Side-chain replacements in a minibinder for a DUF5063 protein

The target is a DUF5063 domain-containing protein from Pedobacter.

Target sequence: MKVYNLSADLKEFMERSSTNIFLSKAREFVFLLETPDIDKNVFYSEAHVKLLELYYAGHKLDLIELKYSSAESGINNDFENKNVNLISELGLQEYYWEVHDPRYFEMKEGLDEGTSLSDKEASQGMLSDDFMDIYVDLKKSLSQIDKMETDEAIEDAFWQLKWGFSNHWGHHCINALRYLHYLNYDGKKTL

Starting binder sequence: MDLDEFLSLDLSPAAKRSFDRILRDYDDEYGDDLDDEELYDYAIDSFIAFYRSNGRFDLDDFLN

The two are predicted to dock like this:
Amino acid sequence: MKVYNLSADLKEFMERSSTNIFLSKAREFVFLLETPDIDKNVFYSEAHVKLLELYYAGHKLDLIELKYSSAESGINNDFENKNVNLISELGLQEYYWEVHDPRYFEMKEGLDEGTSLSDKEASQGMLSDDFMDIYVDLKKSLSQIDKMETDEAIEDAFWQLKWGFSNHWGHHCINALRYLHYLNYDGKKTL
Amino acid sequence: MDLDEFLSLDLSPAAKRSFDRILRDYDDEYGDDLDDEELYDYAIDSFIAFYRSNGRFDLDDFLN
């Protein structure tokens, strides 16, 4: 029973509109990645919308106050993204340039001291990596919530979802959204 | 903020639990590459940023 014997505080958190919207958007993205035989153009168009909605919902998700020490997770990370092959069919088009932290540009006194702005390099992003990292983070926490084993496992899942928004899957989500704009809307090729 | 300054803070139990999870996350990801002092430095910076982003009033409650 997913909601059997929840504490009053956890039940209140789970009943918030922002929590329910987030879970809905997270499940929609997970479902998209688990649905086989999707047309490629439909897949990327839907992924674009779902990730935008997910990111906004992640921003609105509240940080749960932890009442328990670290809980043992019973969740195995053996999740299957049934559309991983579809992403890999992009070939070289799944790769893009990113700067890990856009605040990395610094005005350095004494630039003639051998420090160069060219030392700041773009790094390689991968759309398949973005989708997989978002998927795994979401699925792990959703599985903990859906199992309803303990209050401590459920509160940890919600904490991890918000922490991941700030520190992991949220970064992947923004990077993927930026690149999907080029894939879906910008057809120009630079010569 | 250095480790000695951070350890002197009177964090609430909930804030301590959050820090412990953040530290574990960094240790799991970077523990083979960083020493303990480096791990704590990253975890402290991330903890402070995370709490400020999620509740400026709540952060004040957690730091005293």

All structures and changes in binding described here are computed predictions, and none has been checked by experiment.

With the starting binder as the baseline, is valine in place of Phe50, in its third helix, a gain, a loss or a wash?

Result: A large predicted loss. Phe50 lies against the target's Leu63, Trp159, Lys162, Trp163 and Ser166. With valine, the binder sits differently and position 50 meets only the target's Asn167. The small branched side chain probably cannot cover the surface that the ring spans.

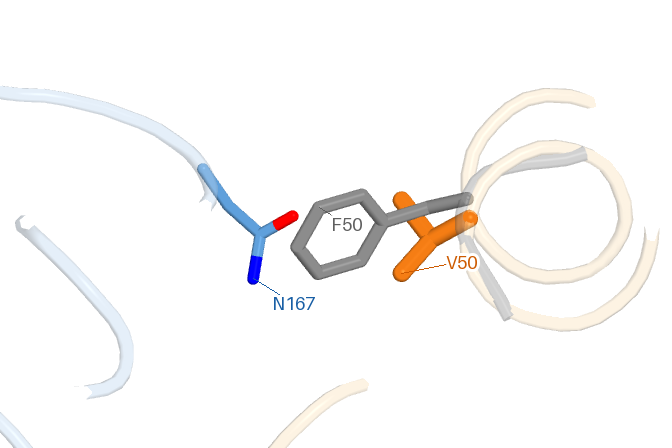
Valine in place of Phe50 near target Asn167, with the old binder laid onto the new pose, the old side chain gray, the new one orange and the target blue. Only one of the repeated predictions is pictured each time, with dashes for its possible hydrogen bonds; the text counts only contacts that most of the models share.

If you put tyrosine in place of both Ala14 and Ile22 in the binder's second helix, what would you expect for binding?

Result: A steep predicted decline. In the baseline, Ala14 grazes the target's Leu66, while Ile22 rests against its Trp159 and Trp163. The variant cannot be placed reliably on the target. Crowding by the larger rings is plausible, but neither replacement can be singled out.

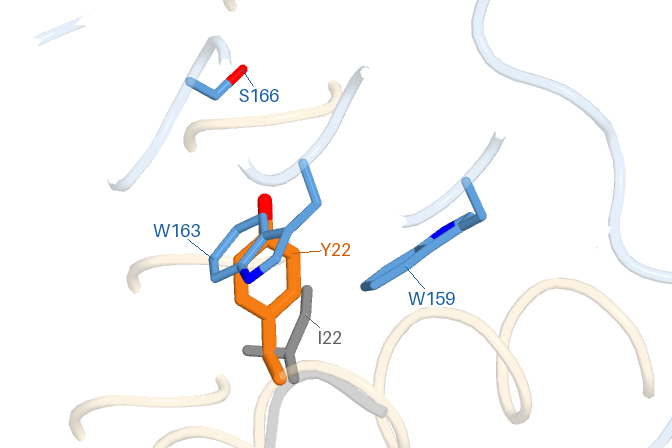
Tyrosine in place of Ile22, with the variant laid onto the baseline's pose beside target Trp159, Trp163 and Ser166.

Is binding enhanced by tyrosine in place of Asn54, in the binder's third helix?

Result: No, predicted binding is diminished. Asn54 touches the target's Leu63, whereas tyrosine lies against its Lys162 instead. The new contact apparently does not make up for the old one.

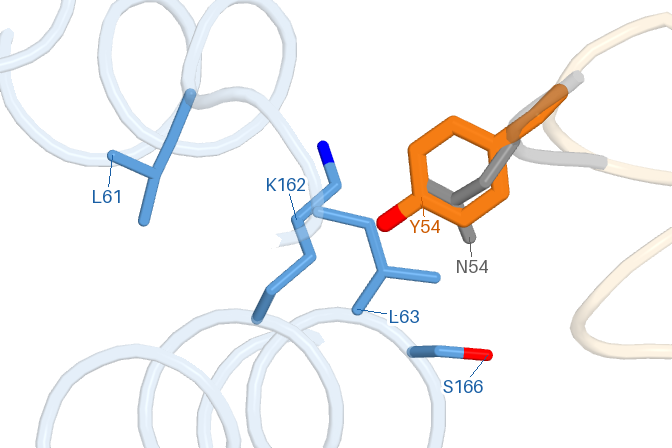
Tyrosine in place of Asn54, with target Leu61, Leu63, Lys162 and Ser166.

Relative to the baseline, is a variant with glutamine in place of Ile22 and tyrosine in place of Phe50 a tighter or a looser binder?

Result: Much looser, by prediction. Both original side chains are nonpolar and press on the target's Trp159 and Trp163, and no dependable bound arrangement emerges for the variant. Burying an amide or a hydroxyl there may be costly, though their effects cannot be separated.

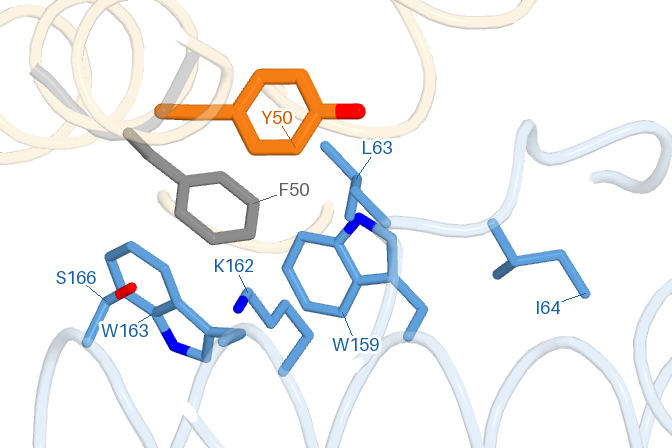
Tyrosine in place of Phe50, with the variant laid onto the baseline's pose near target Leu63, Trp159, Lys162 and Trp163.

Consider leucine in place of Arg21 and phenylalanine in place of Arg24, both in the binder's second helix: gain, loss or wash?

Result: A predicted loss. Arg21 forms a salt bridge with the target's Asp156, hydrogen-bonds to its Tyr68 backbone and lies along its Leu66 and Trp159. Leucine keeps only the Trp159 contact. Arg24 brushes the target's Ser70, and phenylalanine finds no lasting partner.

The binder also shifts. Its Arg17 trades a hydrogen bond to the target's Leu66 backbone and contacts with Lys67 and Tyr68 for a salt bridge to Asp156, while its Tyr51 gains a hydrogen bond to target Trp159. These gains seem insufficient to compensate.

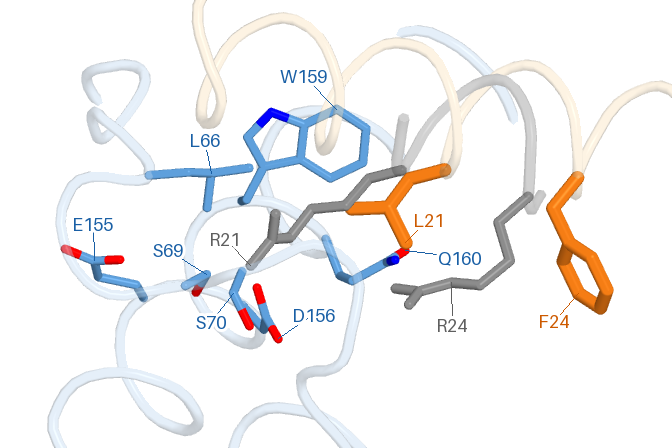
Leucine in place of Arg21 and phenylalanine in place of Arg24, near target Leu66, Ser70, Asp156 and Trp159.

What would you anticipate from leucine in place of the binder's Arg21 on its own?

Result: A decline in predicted binding. Leucine again touches only the target's Trp159, and the binder's Arg17 loses contact with target Tyr68. This replacement is harmful without any change at position 24, probably because leucine can supply neither arginine's salt bridge nor its hydrogen bond.

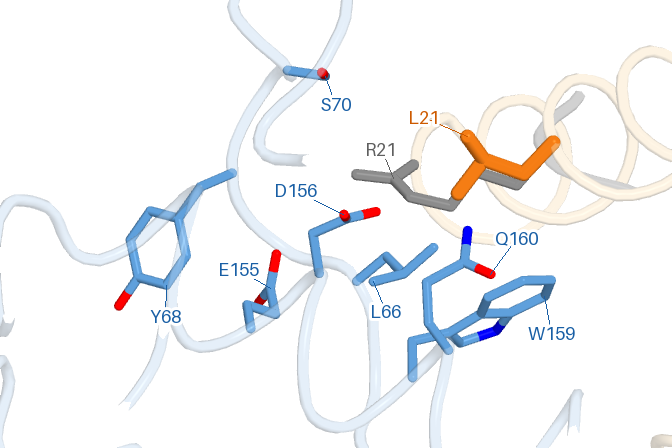
Leucine in place of Arg21, near target Leu66, Tyr68, Asp156 and Trp159.

Does serine in place of Ala14, in the binder's second helix, enhance binding?

Result: Yes, predicted binding is enhanced. Alanine only skims the target's Leu66, while serine hydrogen-bonds to that residue's backbone and to the neighbouring Glu65. A hydroxyl seems to suit this target loop by pairing with its polar groups while adding little bulk. This variant becomes the baseline.

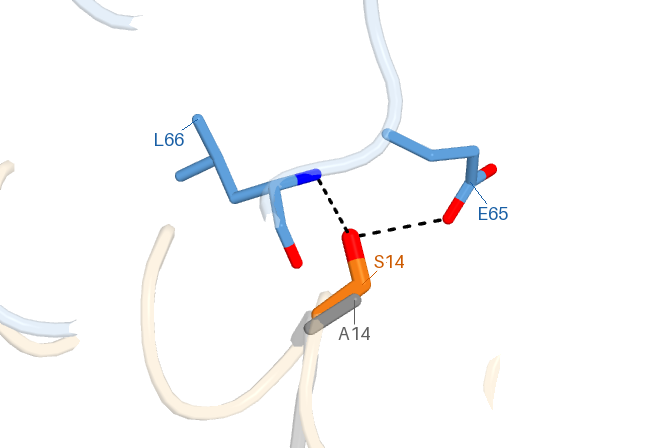
Serine in place of Ala14, with target Glu65 and Leu66.

Does the binder hold more tightly or more loosely with aspartate in place of Ser18, in its second helix, and isoleucine in place of Phe50?

Result: More loosely, as modelled. Aspartate preserves serine's hydrogen bond to the target's Trp159 but no longer nestles against it. Isoleucine retains the target's Leu63 and Trp163 while giving up Trp159, Lys162 and Ser166. The binder's Asn54 gains a hydrogen bond to the backbone of target Leu63, but target Glu65 loses both its hydrogen bond with Ser14 and a salt bridge with Arg56, in a binder loop. Thinner packing may contribute, though the blame cannot be divided between the replacements.

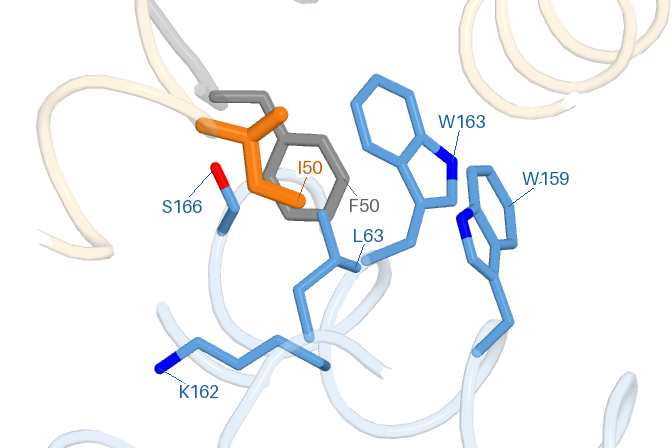
Isoleucine in place of Phe50, with target Leu63, Trp159, Lys162, Trp163 and Ser166.

Take alanine in place of both Arg17, in the binder's second helix, and Ser46, in its third: gain, loss or wash?

Result: A predicted gain. Arg17 runs along the target loop from Leu66 to Ser69 and hydrogen-bonds to the Leu66 backbone. Alanine keeps only the packing against Leu66 and Ser69. Position 46 scarcely reaches the target's Trp163 before or after. The contacts do not explain the gain; alanine's preference for helices might, at either position. Both replacements join Ser14 in the baseline.

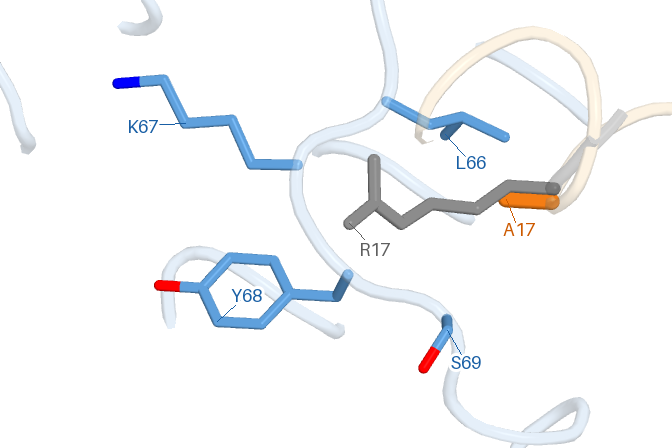
Alanine in place of Arg17, with target Leu66, Lys67, Tyr68 and Ser69.

If you tried glutamate in place of Tyr42, in the binder's third helix, how would binding respond?

Result: Essentially no predicted change. Neither side chain makes lasting contact with the target, which probably explains why exchanging a ring for a charge matters so little. The baseline keeps Tyr42.

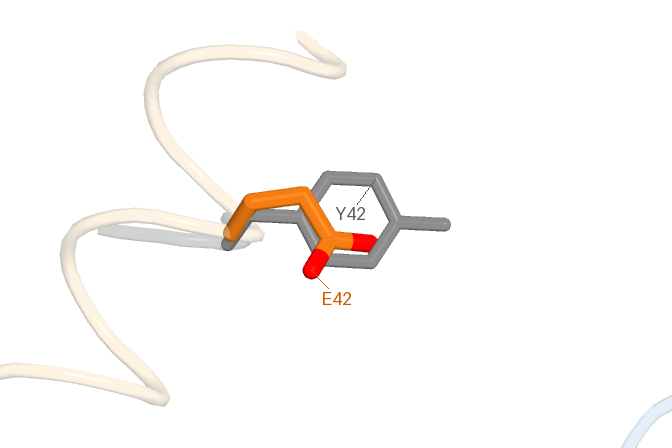
Glutamate in place of Tyr42, with no target residue near enough to draw.

Is binding enhanced by serine in place of the binder's Arg21?

Result: No, it is predicted to be greatly diminished. Serine touches the target's Trp159 and hydrogen-bonds to its Ser70 backbone, but the links to Asp156, Tyr68 and Leu66 are gone. Together with the leucine result, this suggests that the site favors arginine's combination of reach and positive charge.

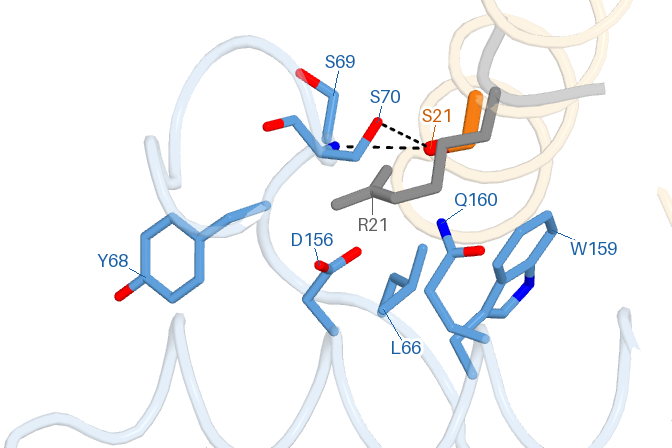
Serine in place of Arg21, near target Leu66, Tyr68, Ser70, Asp156 and Trp159.

Compared with the baseline, does lysine in place of Arg24 make a tighter or a looser binder?

Result: Neither; predicted affinity is about the same. Arginine only brushes the target's Ala71 and Glu72 in this baseline, and lysine has no consistent partner, so there seems to be little to lose. Arg24 stays.

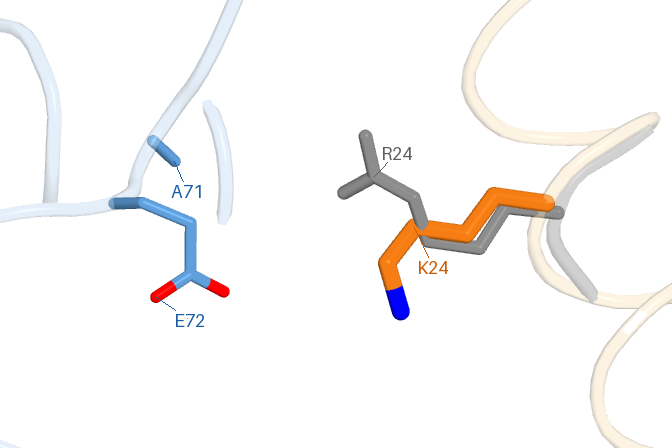
Lysine in place of Arg24, with target Ala71 and Glu72.

Is alanine in place of Ile22, together with glutamine in place of Asp41 in the binder's third helix, a gain, a loss or a wash?

Result: A large predicted loss. Ile22 spans the target's Trp159 and Trp163, whereas alanine reaches only Trp163. Position 41 has no stable contact with the target in either form. Lost nonpolar packing is a likely contributor, but this pair alone cannot establish that.

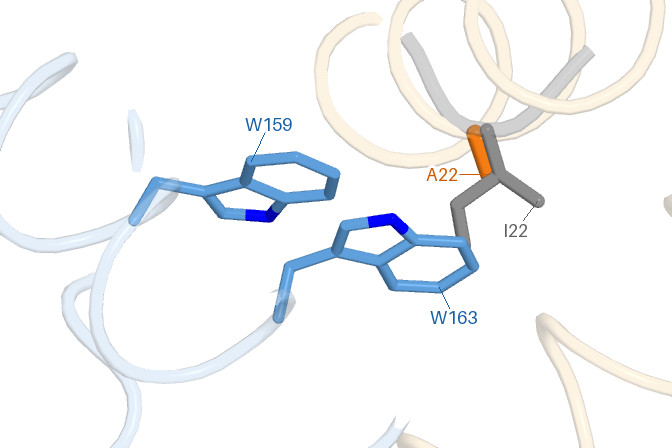
Alanine in place of Ile22, with target Trp159 and Trp163.

What would you expect from threonine in place of Asp2, in the loop at the start of the binder?

Result: Essentially no change in computed binding. Neither residue steadily engages the target, so the charge here appears dispensable. The baseline keeps Asp2.

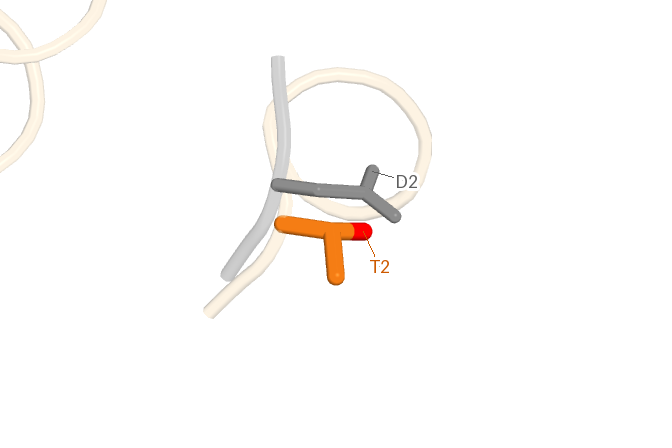
Threonine in place of Asp2, with no target residue close enough to show.

Does alanine in place of the binder's Ile22, with no other replacement, enhance binding?

Result: No, predicted binding is diminished. Alanine again keeps the target's Trp163 and loses Trp159, supporting the idea that this side chain should reach both rings. The decline is smaller than when Asp41 is also replaced, a difference the contacts leave unexplained.

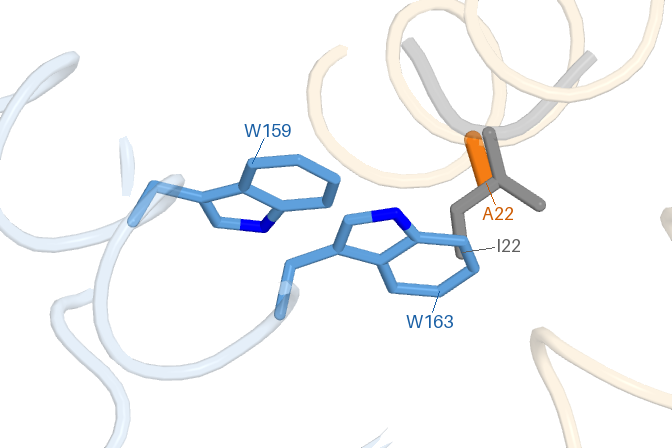
Alanine alone in place of Ile22, with target Trp159 and Trp163.

The best design overall carries serine in place of Ala14 and alanine in place of both Arg17 and Ser46. It is predicted to bind far better than the starting binder, and its interface is modelled with confidence.

Final binder sequence: MDLDEFLSLDLSPSAKASFDRILRDYDDEYGDDLDDEELYDYAIDAFIAFYRSNGRFDLDDFLN

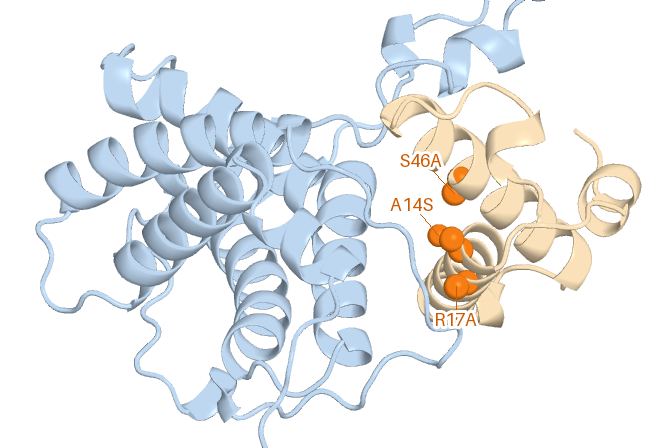
The whole final complex, with the target pale blue, the binder pale orange and the side chains that differ from the start as orange spheres.

The predictions favor a binder that covers the target's helical Trp159 and Trp163 with well-fitted nonpolar side chains: isoleucine at position 22 and phenylalanine at 50. Around these, the binder's Ser18 and Asp25 hydrogen-bond to Trp159 and Trp163 respectively, its Tyr26 rests against Trp163, and its Tyr51 and Asn54 meet the target's Leu63. Of those surrounding residues, only Asn54 is tested alone, and it fares better than tyrosine.

Along the target's loop, the predictions favor well-placed polar groups. Arginine at binder position 21 links the Tyr68 backbone to the helical Asp156, and a small hydroxyl at 14 engages the Leu66 backbone and Glu65, which also pairs with the binder's Arg56. Alanines at 17 and 46 are favored as a pair, while the single replacements at 2, 24 and 42 make little difference. The changes to avoid, by these predictions, are shortening and neutralizing Arg21 and shrinking Ile22 or Phe50. Bulkier or more polar residues at 22 and 50 also look unpromising, though that evidence comes only from paired replacements.